User: How does an antibody grip a mostly helical surface where acidic side chains lie among tyrosines and aliphatic groups? The target is a DUF1871 domain-containing protein from Psychrobacter, possibly just one domain of it.

Target: MTNEIDINLYISIAEALHYKWDPIGISDIPRSIGEYDSYVPELYELICQNADGEVIFDYLWEIEVKHMGCDGNRAATLAFVDYLKEITKV

Starting Fv: VH: EVQLVESGGGLVQPGGSLRLSCAASGFTVNNYKMHWVRQAPGKGLEWVAVVNINFGEINYADSVKGRFTISADTSKNTAYLQMNSLRAEDTAVYYCSRDNVQLRRALDYWGQGTLVTVSS VL: DIQMTQSPSSLSASVGDRVTITCRASQDIGKYLAWYQQKPGKAPKLLIYSYSKLQSGVPSRFSGSRSGTDFTLTISSLQPEDFATYYCQQSFLLPPVYTFGQGTKVEIK

Here is the predicted structure of the unmutated complex.
């Protein structure tokens, strides 16, 4: 029974949020580093538990619309869910 | 099979302390958020606290902040609730539960509870 | 915080009746709503998650629906084993703060 975080997976998710998703469009701003880090833990859990894409989408949508106050880009967020599932497929 | 077993309840005076334990089997506590939920006699359910052990994420209901501390010990696969400065209104059955992010954080398994009575 | 207001507080019904319990959230919580059943002296049991999905082992007579911030639990044909108290619960907030409705006691008429 392992109780350790998969550090490589964690980093992959953090980098995906910053470079691929980036709904605020701030990835090129140095002071924005870490803006999305608080969302990694639950996204990590969703991926490790092999959650349905709809559940992952709703989590990201809540962040984009409710936490960040964006209007929301459904097509971009749906595409990002597909990306996440592809890069974390083992 | 997932199981949660609470222990450590009992009778305590106001201002006293108790430590509740929640022994888990069938899953690893650090892979899930663990919760405490309480129910005063004849009353409804009240959420108390959550811990995400791997990431150090902890939160409390306002009614218990500063008095209760949630924690876990992964080597024993057990969550804990340290209750200090107990009050009569803390009298309740305390349930341990886990949430499941696949179920949009619903509490999918519950222990049978442990009774805490705070009385003079 | 998010308030969850259940109605009614109690109801009496006969076996075979259609029973409807409502739960209103004080703000938009999306699909982050669960229903629990609790029988006297027992722990709560998850019935429905994501407002409409049945937990494994839950009979198909239970269903959930949503209209905006109003959520409904329906028992299509009440059975003797369904006499219990039912709670709704939101799991929407981040960081987590969970809120239950006050409960609805379903009693035999």
């Amino acid at each position: 029974m392992t109780n350790e975080i998969d550090i490589n997976l964690y980093i992959s998710i953090a980098e995906a949020l910053h470079y691929k998703w980036d709904p605020i469009g701030i990835s090129d701003i140095p002071r924005s580093i870490g803006e999305y880090d608080s969302y990694v833990p639950e996204l990590y859990e969703l991926i490790c538990q092999n959650a349905d894409g709809e559940v992952i989408f709703d989590y990201l949508w809540e962040i984009e619309v409710k936490h960040m106050g964006c209007d929301g880009n459904r097509a971009a967020t749906l595409a990002f869910v597909d990306y996440l599932k592809e890069i974390t497929k083992v | 099979e997932v199981q949660l077993v609470e222990s450590g309840g009992g009778l305590v005076q106001p201002g006293g302390s108790l430590r509740l334990s929640c022994a888990a089997s069938g899953f690893t506590v650090n892979n899930y958020k663990m919760h405490w939920v309480r129910q005063a006699p004849g009353k409804g359910l009240e959420w108390v606290a959550v811990v995400n052990i791997n990431f150090g994420e902890i939160n409390y209901a306002d009614s218990v902040k500063g008095r209760f501390t949630i924690s876990a010990d992964t080597s024993k696969n057990t969550a804990y609730l340290q209750m200090n400065s107990l009050r009569a209104e803390d009298t309740a059955v305390y349930y341990c539960s886990r949430d499941n992010v696949q179920l949009r954080r619903a509490l999918d398994y519950w222990g049978q509870g442990t009774l805490v009575t705070v009385s003079s | 915080d998010i308030q969850m207001t259940q109605s009614p507080s109690s109801l009496s019904a006969s076996v075979g009746d259609r029973v409807t319990i409502t739960c209103r959230a004080s703000q938009d919580i999306g699909k982050y709503l669960a229903w629990y059943q609790q029988k006297p002296g027992k722990a709560p049991k998850l019935l429905i998650y994501s407002y409409s999905k049945l937990q494994s082992g839950v009979p198909s007579r239970f269903s959930g629906s949503r209209s905006g911030t109003d959520f409904t639990l329906t028992i299509s044909s009440l059975q003797p084993e369904d006499f219990a108290t039912y709670y709704c619960q939101q799991s929407f907030l981040l960081p987590p703060v969970y809120t239950f409705g006050q409960g609805t006691k379903v009693e035999i008429k």

Expert: Carboxylates give up water reluctantly, so a binder must offer them charges or hydrogen bonds while covering the nonpolar surface nearby. All structures and binding effects here are computed, not measured. Numbering is sequential along each chain, and binder residues are marked VH or VL.

User: The first round is VH F55L. In CDR-H2, the phenylalanine rests against the target's Ile5, Tyr10, Pro41 and Tyr44.

Expert: The modelled interaction gets much weaker, and no reliable pose emerges. Leucine is hydrophobic too, so this patch probably needs the broad, flat ring.

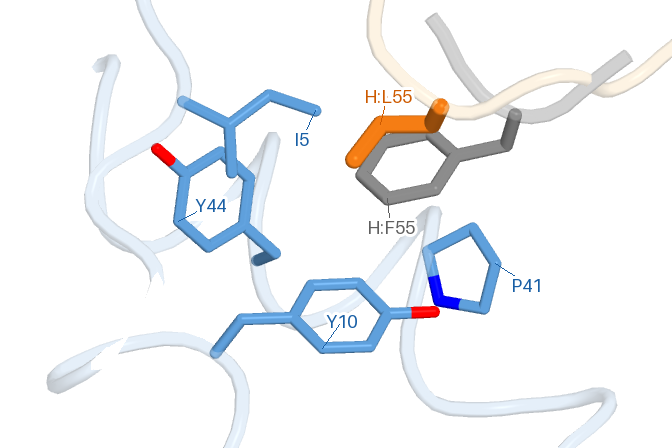
VH F55L beside target Ile5, Tyr10, Pro41 and Tyr44, with the old side chain gray, the new one orange and target residues blue. Each close-up shows one of several predicted models, with close polar atoms joined by dashes; the text follows the consensus of the predictions, so the two can differ.

User: What about VH R104K? This CDR-H3 arginine touches target Val55 and forms a salt bridge with Asp58.

Expert: Predicted binding is about the same, so the baseline stays. Lysine loses Val55 but keeps the salt bridge, which may be why it substitutes adequately.

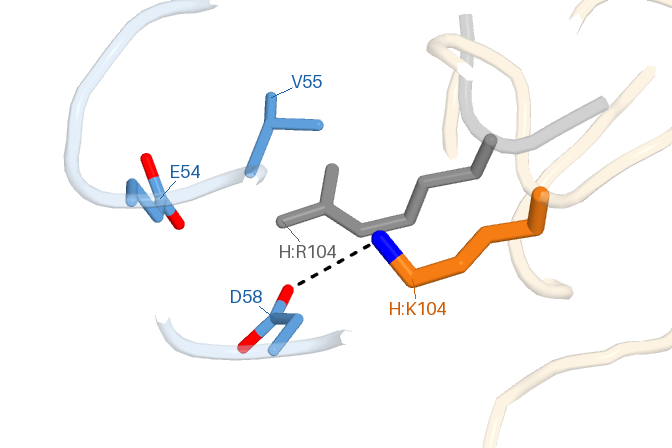
VH R104K with target Glu54, Val55 and Asp58.

User: And VL F92S, in CDR-L3, where the ring lies against target Glu62 and Lys66?

Expert: The modelled interaction hardly changes, and the baseline stands. Serine only grazes those residues, but VL Asp28 gains a backbone hydrogen bond to Lys66, perhaps compensating.

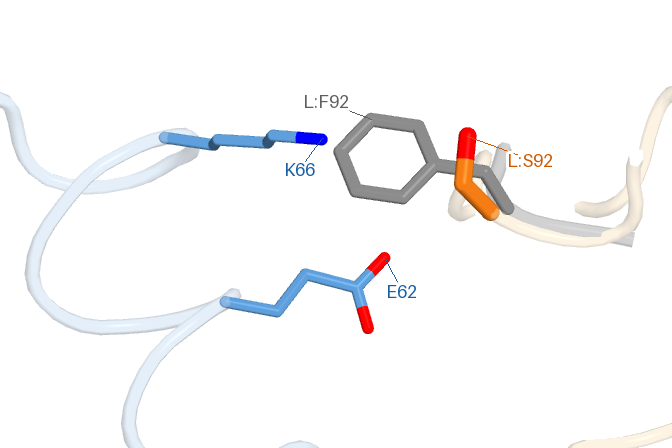
VL F92S with target Glu62 and Lys66.

User: VH Arg105 in CDR-H3 forms salt bridges with target Glu42 and Glu62. What does R105A do?

Expert: It gives a far poorer predicted binder that cannot be placed with confidence. Alanine presumably leaves both carboxylates short of a positive partner.

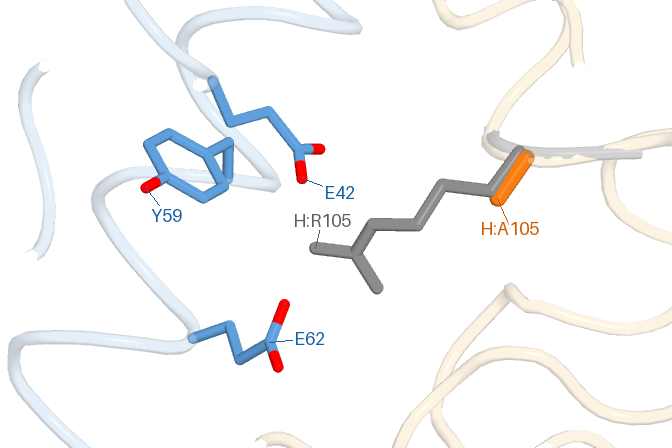
VH R105A laid onto the baseline pose, with target Glu42, Tyr59 and Glu62.

User: How about VH N54H? The CDR-H2 asparagine contacts target Ile5.

Expert: The modelled interaction weakens. Histidine keeps that contact and adds hydrogen bonds to the backbone of Asn3 and Ile5, so the contacts don't explain the decline.

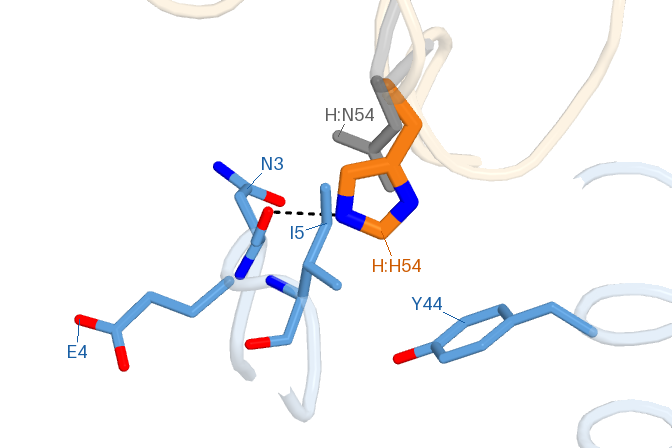
VH N54H with target Asn3, Glu4, Ile5 and Tyr44.

User: This round pairs VH T28F with VH V101M. Thr28 in CDR-H1 brushes target Met1 and Asn3, while Val101 in CDR-H3 sits against Glu42, Glu45 and Leu46.

Expert: Together they make a poorer predicted binder. VH Phe28 reaches Met1 and VH Met101 keeps valine's partners, but VH Lys33 loses its salt bridge to Glu45. The longer methionine might crowd that area, though neither mutation is isolated.

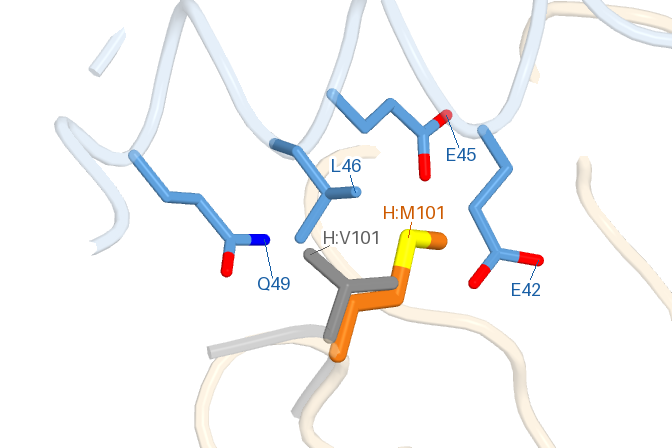
VH V101M with target Glu42, Glu45, Leu46 and Gln49.

User: What if VH F55D replaces the ring lying on target Ile5, Tyr10, Pro41 and Tyr44?

Expert: The modelled interaction weakens sharply, with no dependable pose. A short carboxylate likely covers little of this nonpolar patch and is costly to desolvate.

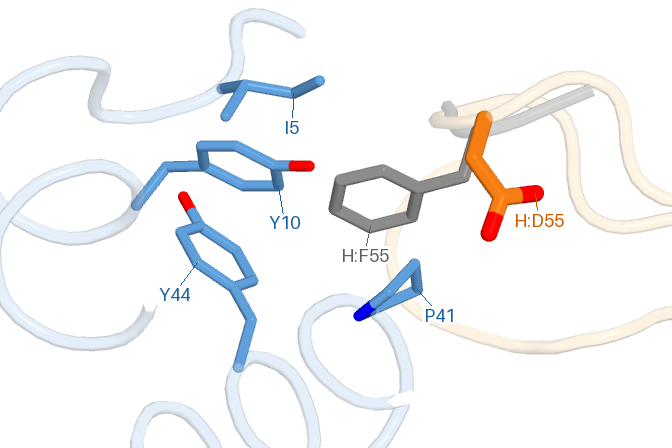
VH F55D laid onto the baseline pose, with target Ile5, Tyr10, Pro41 and Tyr44.

User: Take VH R105L with VL Y32I. The arginine bridges target Glu42 and Glu62, and the CDR-L1 tyrosine skims Asp58, Tyr59 and Glu62.

Expert: This is a much poorer predicted binder, and its placement is uncertain. Given R105A, losing the positive charge could suffice, but the isoleucine's share is unknown.

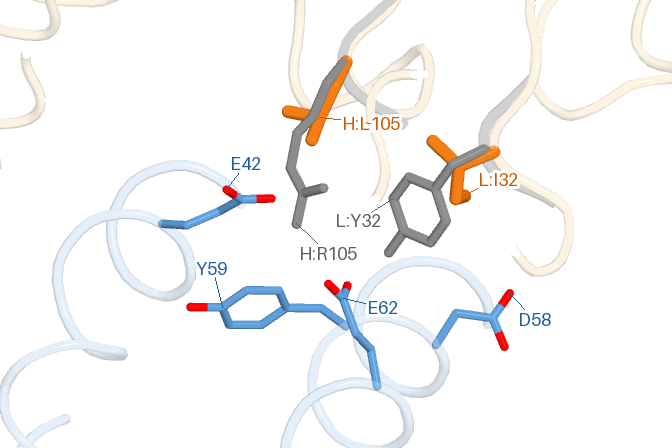
VH R105L and VL Y32I laid onto the baseline pose, with target Glu42, Asp58, Tyr59 and Glu62.

User: How does VH R104Y fare, replacing the arginine that touches target Val55 and pairs with Asp58?

Expert: It is a better predicted binder and becomes the baseline. Tyrosine contacts both residues and hydrogen-bonds to Asp58. VL Tyr32 gains a hydrogen bond to Glu62, while VH Asn30 loses Asn3 and VL Leu94 loses Tyr59. The ring may cover this spot better than arginine or lysine, and charge seems dispensable, perhaps because VL Lys31 already pairs with Asp58.

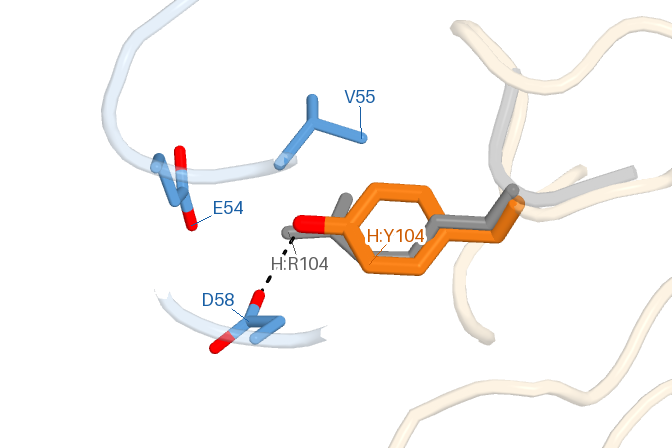
VH R104Y with target Glu54, Val55 and Asp58.

User: On that baseline, what does VL F92L do to the ring's contact with target Glu62 and Lys66?

Expert: The modelled interaction gets weaker, so phenylalanine stays. Leucine holds only Glu62, which loses its salt bridge to VH Arg105 and its hydrogen bond to VL Tyr32. Since serine is tolerated on the earlier baseline, these knock-on changes may matter more than the missing ring.

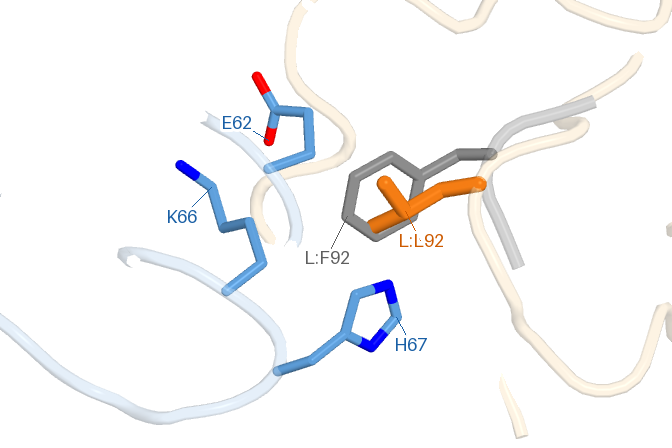
VL F92L with target Glu62, Lys66 and His67.

User: Consider VH Y32Q with VH Q102A. Tyr32 in CDR-H1 lightly touches target Gln49. Gln102 in CDR-H3 contacts Gln49 and Ala51 and hydrogen-bonds to the Gln49 backbone.

Expert: The modelled interaction gets stronger, and both mutations carry forward. VH Gln32 still only grazes Gln49, and VH Ala102 keeps just Ala51. No added contact explains the gain, and neither mutation can be credited alone.

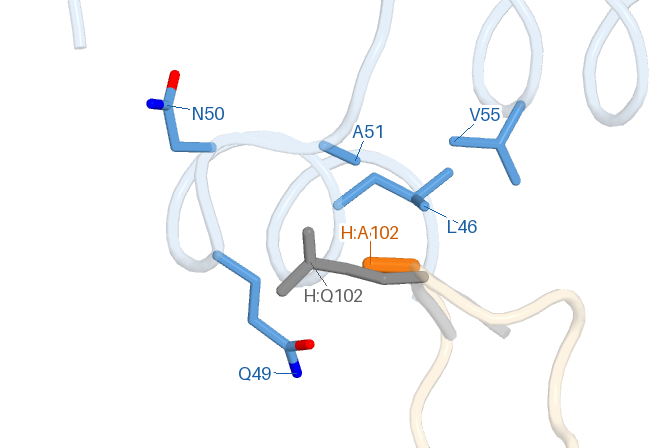
VH Q102A with target Leu46, Gln49, Asn50, Ala51 and Val55.

User: VH Lys33 in CDR-H1 forms salt bridges with target Glu42 and Glu45. What happens with K33V?

Expert: A far poorer predicted binder results, without a trustworthy pose. Valine probably lacks both the reach and the charge these glutamates need.

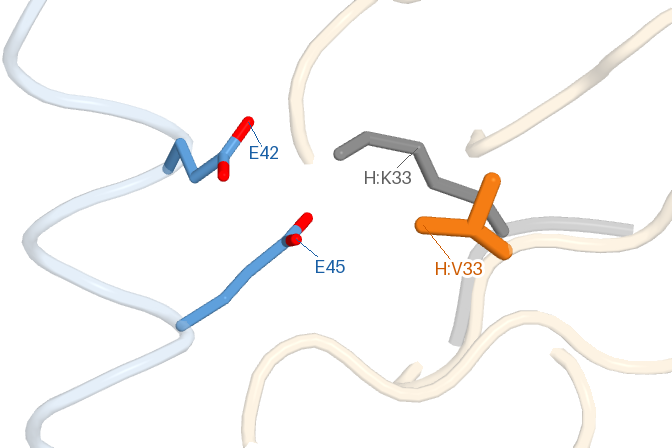
VH K33V laid onto the baseline pose, with target Glu42 and Glu45.

User: And VH N30S with VH Q32Y? In this baseline, Asn30 in CDR-H1 touches target Asn3 and hydrogen-bonds to the Thr2 backbone, while Gln32 skims Gln49.

Expert: The pair weakens the modelled interaction. The restored tyrosine settles against Gln49, and VH Asn31 gains a backbone hydrogen bond there, but serine scarcely reaches Asn3. A looser hold on the target's N-terminus may be responsible, though the tyrosine could also contribute.

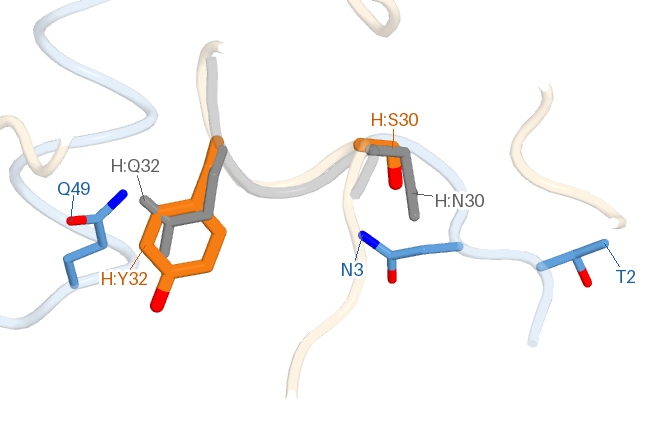
VH N30S and Q32Y with target Thr2, Asn3 and Gln49.

User: What about VH K33H, again at the lysine paired with target Glu42 and Glu45?

Expert: The modelled interaction is much weaker, and the pose is unresolved. Histidine is shorter and mostly neutral at physiological pH, so, like valine, it likely cannot replace the salt bridges.

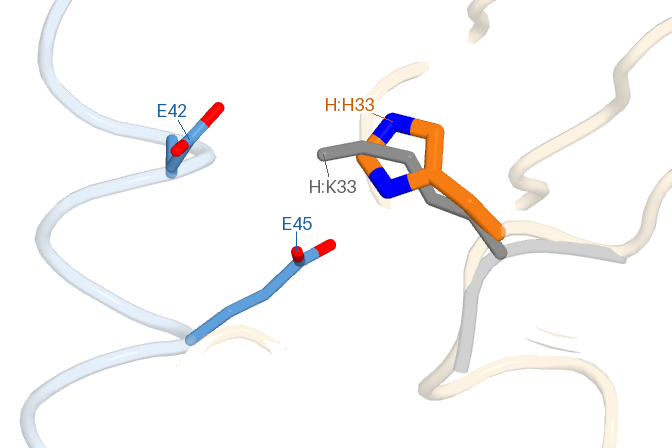
VH K33H laid onto the baseline pose, with target Glu42 and Glu45.

User: How does VH F55E do in place of the ring on target Ile5, Tyr10, Pro41 and Tyr44?

Expert: It is a far poorer predicted binder with no convincing placement. Glutamate reaches further than aspartate but still lacks a ring, and nearby Glu42 and Glu45 may repel it.

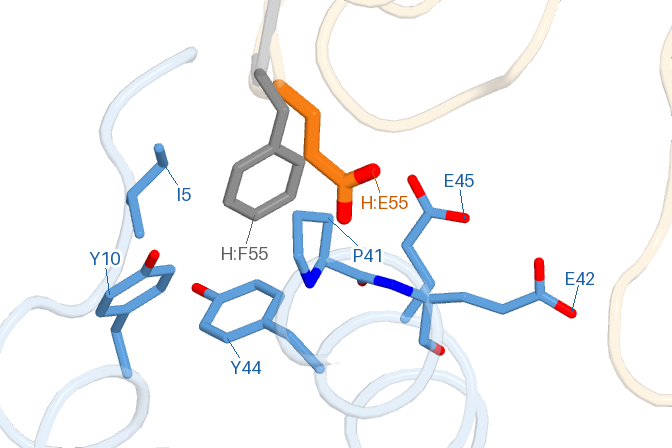
VH F55E laid onto the baseline pose, with target Ile5, Tyr10, Pro41, Glu42, Tyr44 and Glu45.

User: VL Leu93 in CDR-L3 has no steady contact with the target. What does L93G do?

Expert: It strengthens the modelled interaction and joins the baseline. Glycine's backbone hydrogen-bonds to Glu62, VL Leu94 gains contact with Tyr59 and Glu62, and VH Thr28 meets Asn3, although VH Lys33 loses its Glu45 salt bridge. Glycine's flexibility plausibly lets the loop settle closer to the helix.

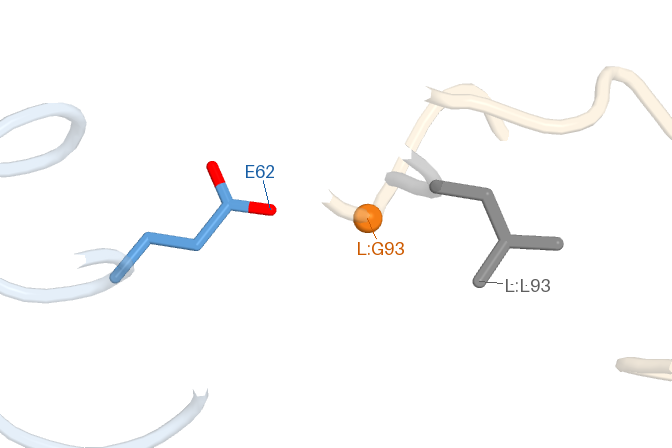
VL L93G with target Glu62.

User: And VH F55R, where phenylalanine covers target Ile5, Tyr10, Pro41 and Tyr44?

Expert: The modelled interaction becomes far weaker, so the baseline holds. Arginine touches Pro41 and Tyr44 and hydrogen-bonds to the Pro41 backbone, but loses Ile5 and Tyr10. A polar bond apparently cannot make up for the ring's coverage.

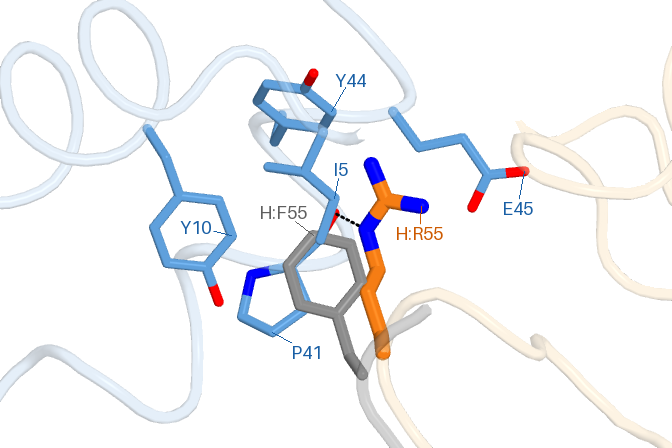
VH F55R with target Ile5, Tyr10, Pro41, Tyr44 and Glu45.

User: Which design comes out best overall?

Expert: The one carrying VH Y32Q, Q102A and R104Y with VL L93G. It is a far better predicted binder than the start, with a confidently modelled interface.

Final Fv: VH: EVQLVESGGGLVQPGGSLRLSCAASGFTVNNQKMHWVRQAPGKGLEWVAVVNINFGEINYADSVKGRFTISADTSKNTAYLQMNSLRAEDTAVYYCSRDNVALYRALDYWGQGTLVTVSS VL: DIQMTQSPSSLSASVGDRVTITCRASQDIGKYLAWYQQKPGKAPKLLIYSYSKLQSGVPSRFSGSRSGTDFTLTISSLQPEDFATYYCQQSFGLPPVYTFGQGTKVEIK

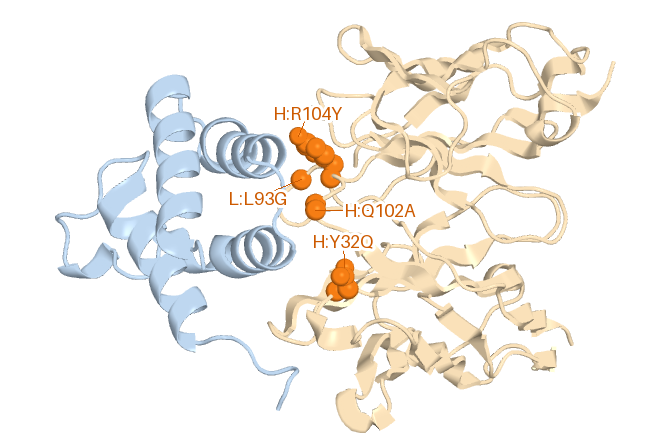
The whole final complex, with the target pale blue, the binder pale orange and side chains that differ from the start as orange spheres.

User: So what does this target want from a binder?

Expert: The predictions favor an aromatic anchor combined with well-placed positive charges. VH Phe55 covers the Ile5, Tyr10, Pro41 and Tyr44 patch. Long, cationic VH Lys33 and VH Arg105 both pair with Glu42, the lysine also touching Glu45 and the arginine bridging to Glu62.

Around that core, they favor a hydrogen-bonding ring at VH 104 for Val55 and Asp58, and glycine at VL 93, whose backbone reaches Glu62. VH Gln32 and Ala102 are supported only as a pair. At the rim, VL Lys31 and Lys53 pair with Glu54 and VL Asp28 with Lys66, though no round mutates them.

They argue most strongly against leucine or charged residues at VH 55 and against removing the charge at VH 33 or VH 105. Histidine at VH 54 and leucine at VL 92 are also disfavored, and extra hydrogen bonds alone do not guarantee stronger predicted binding.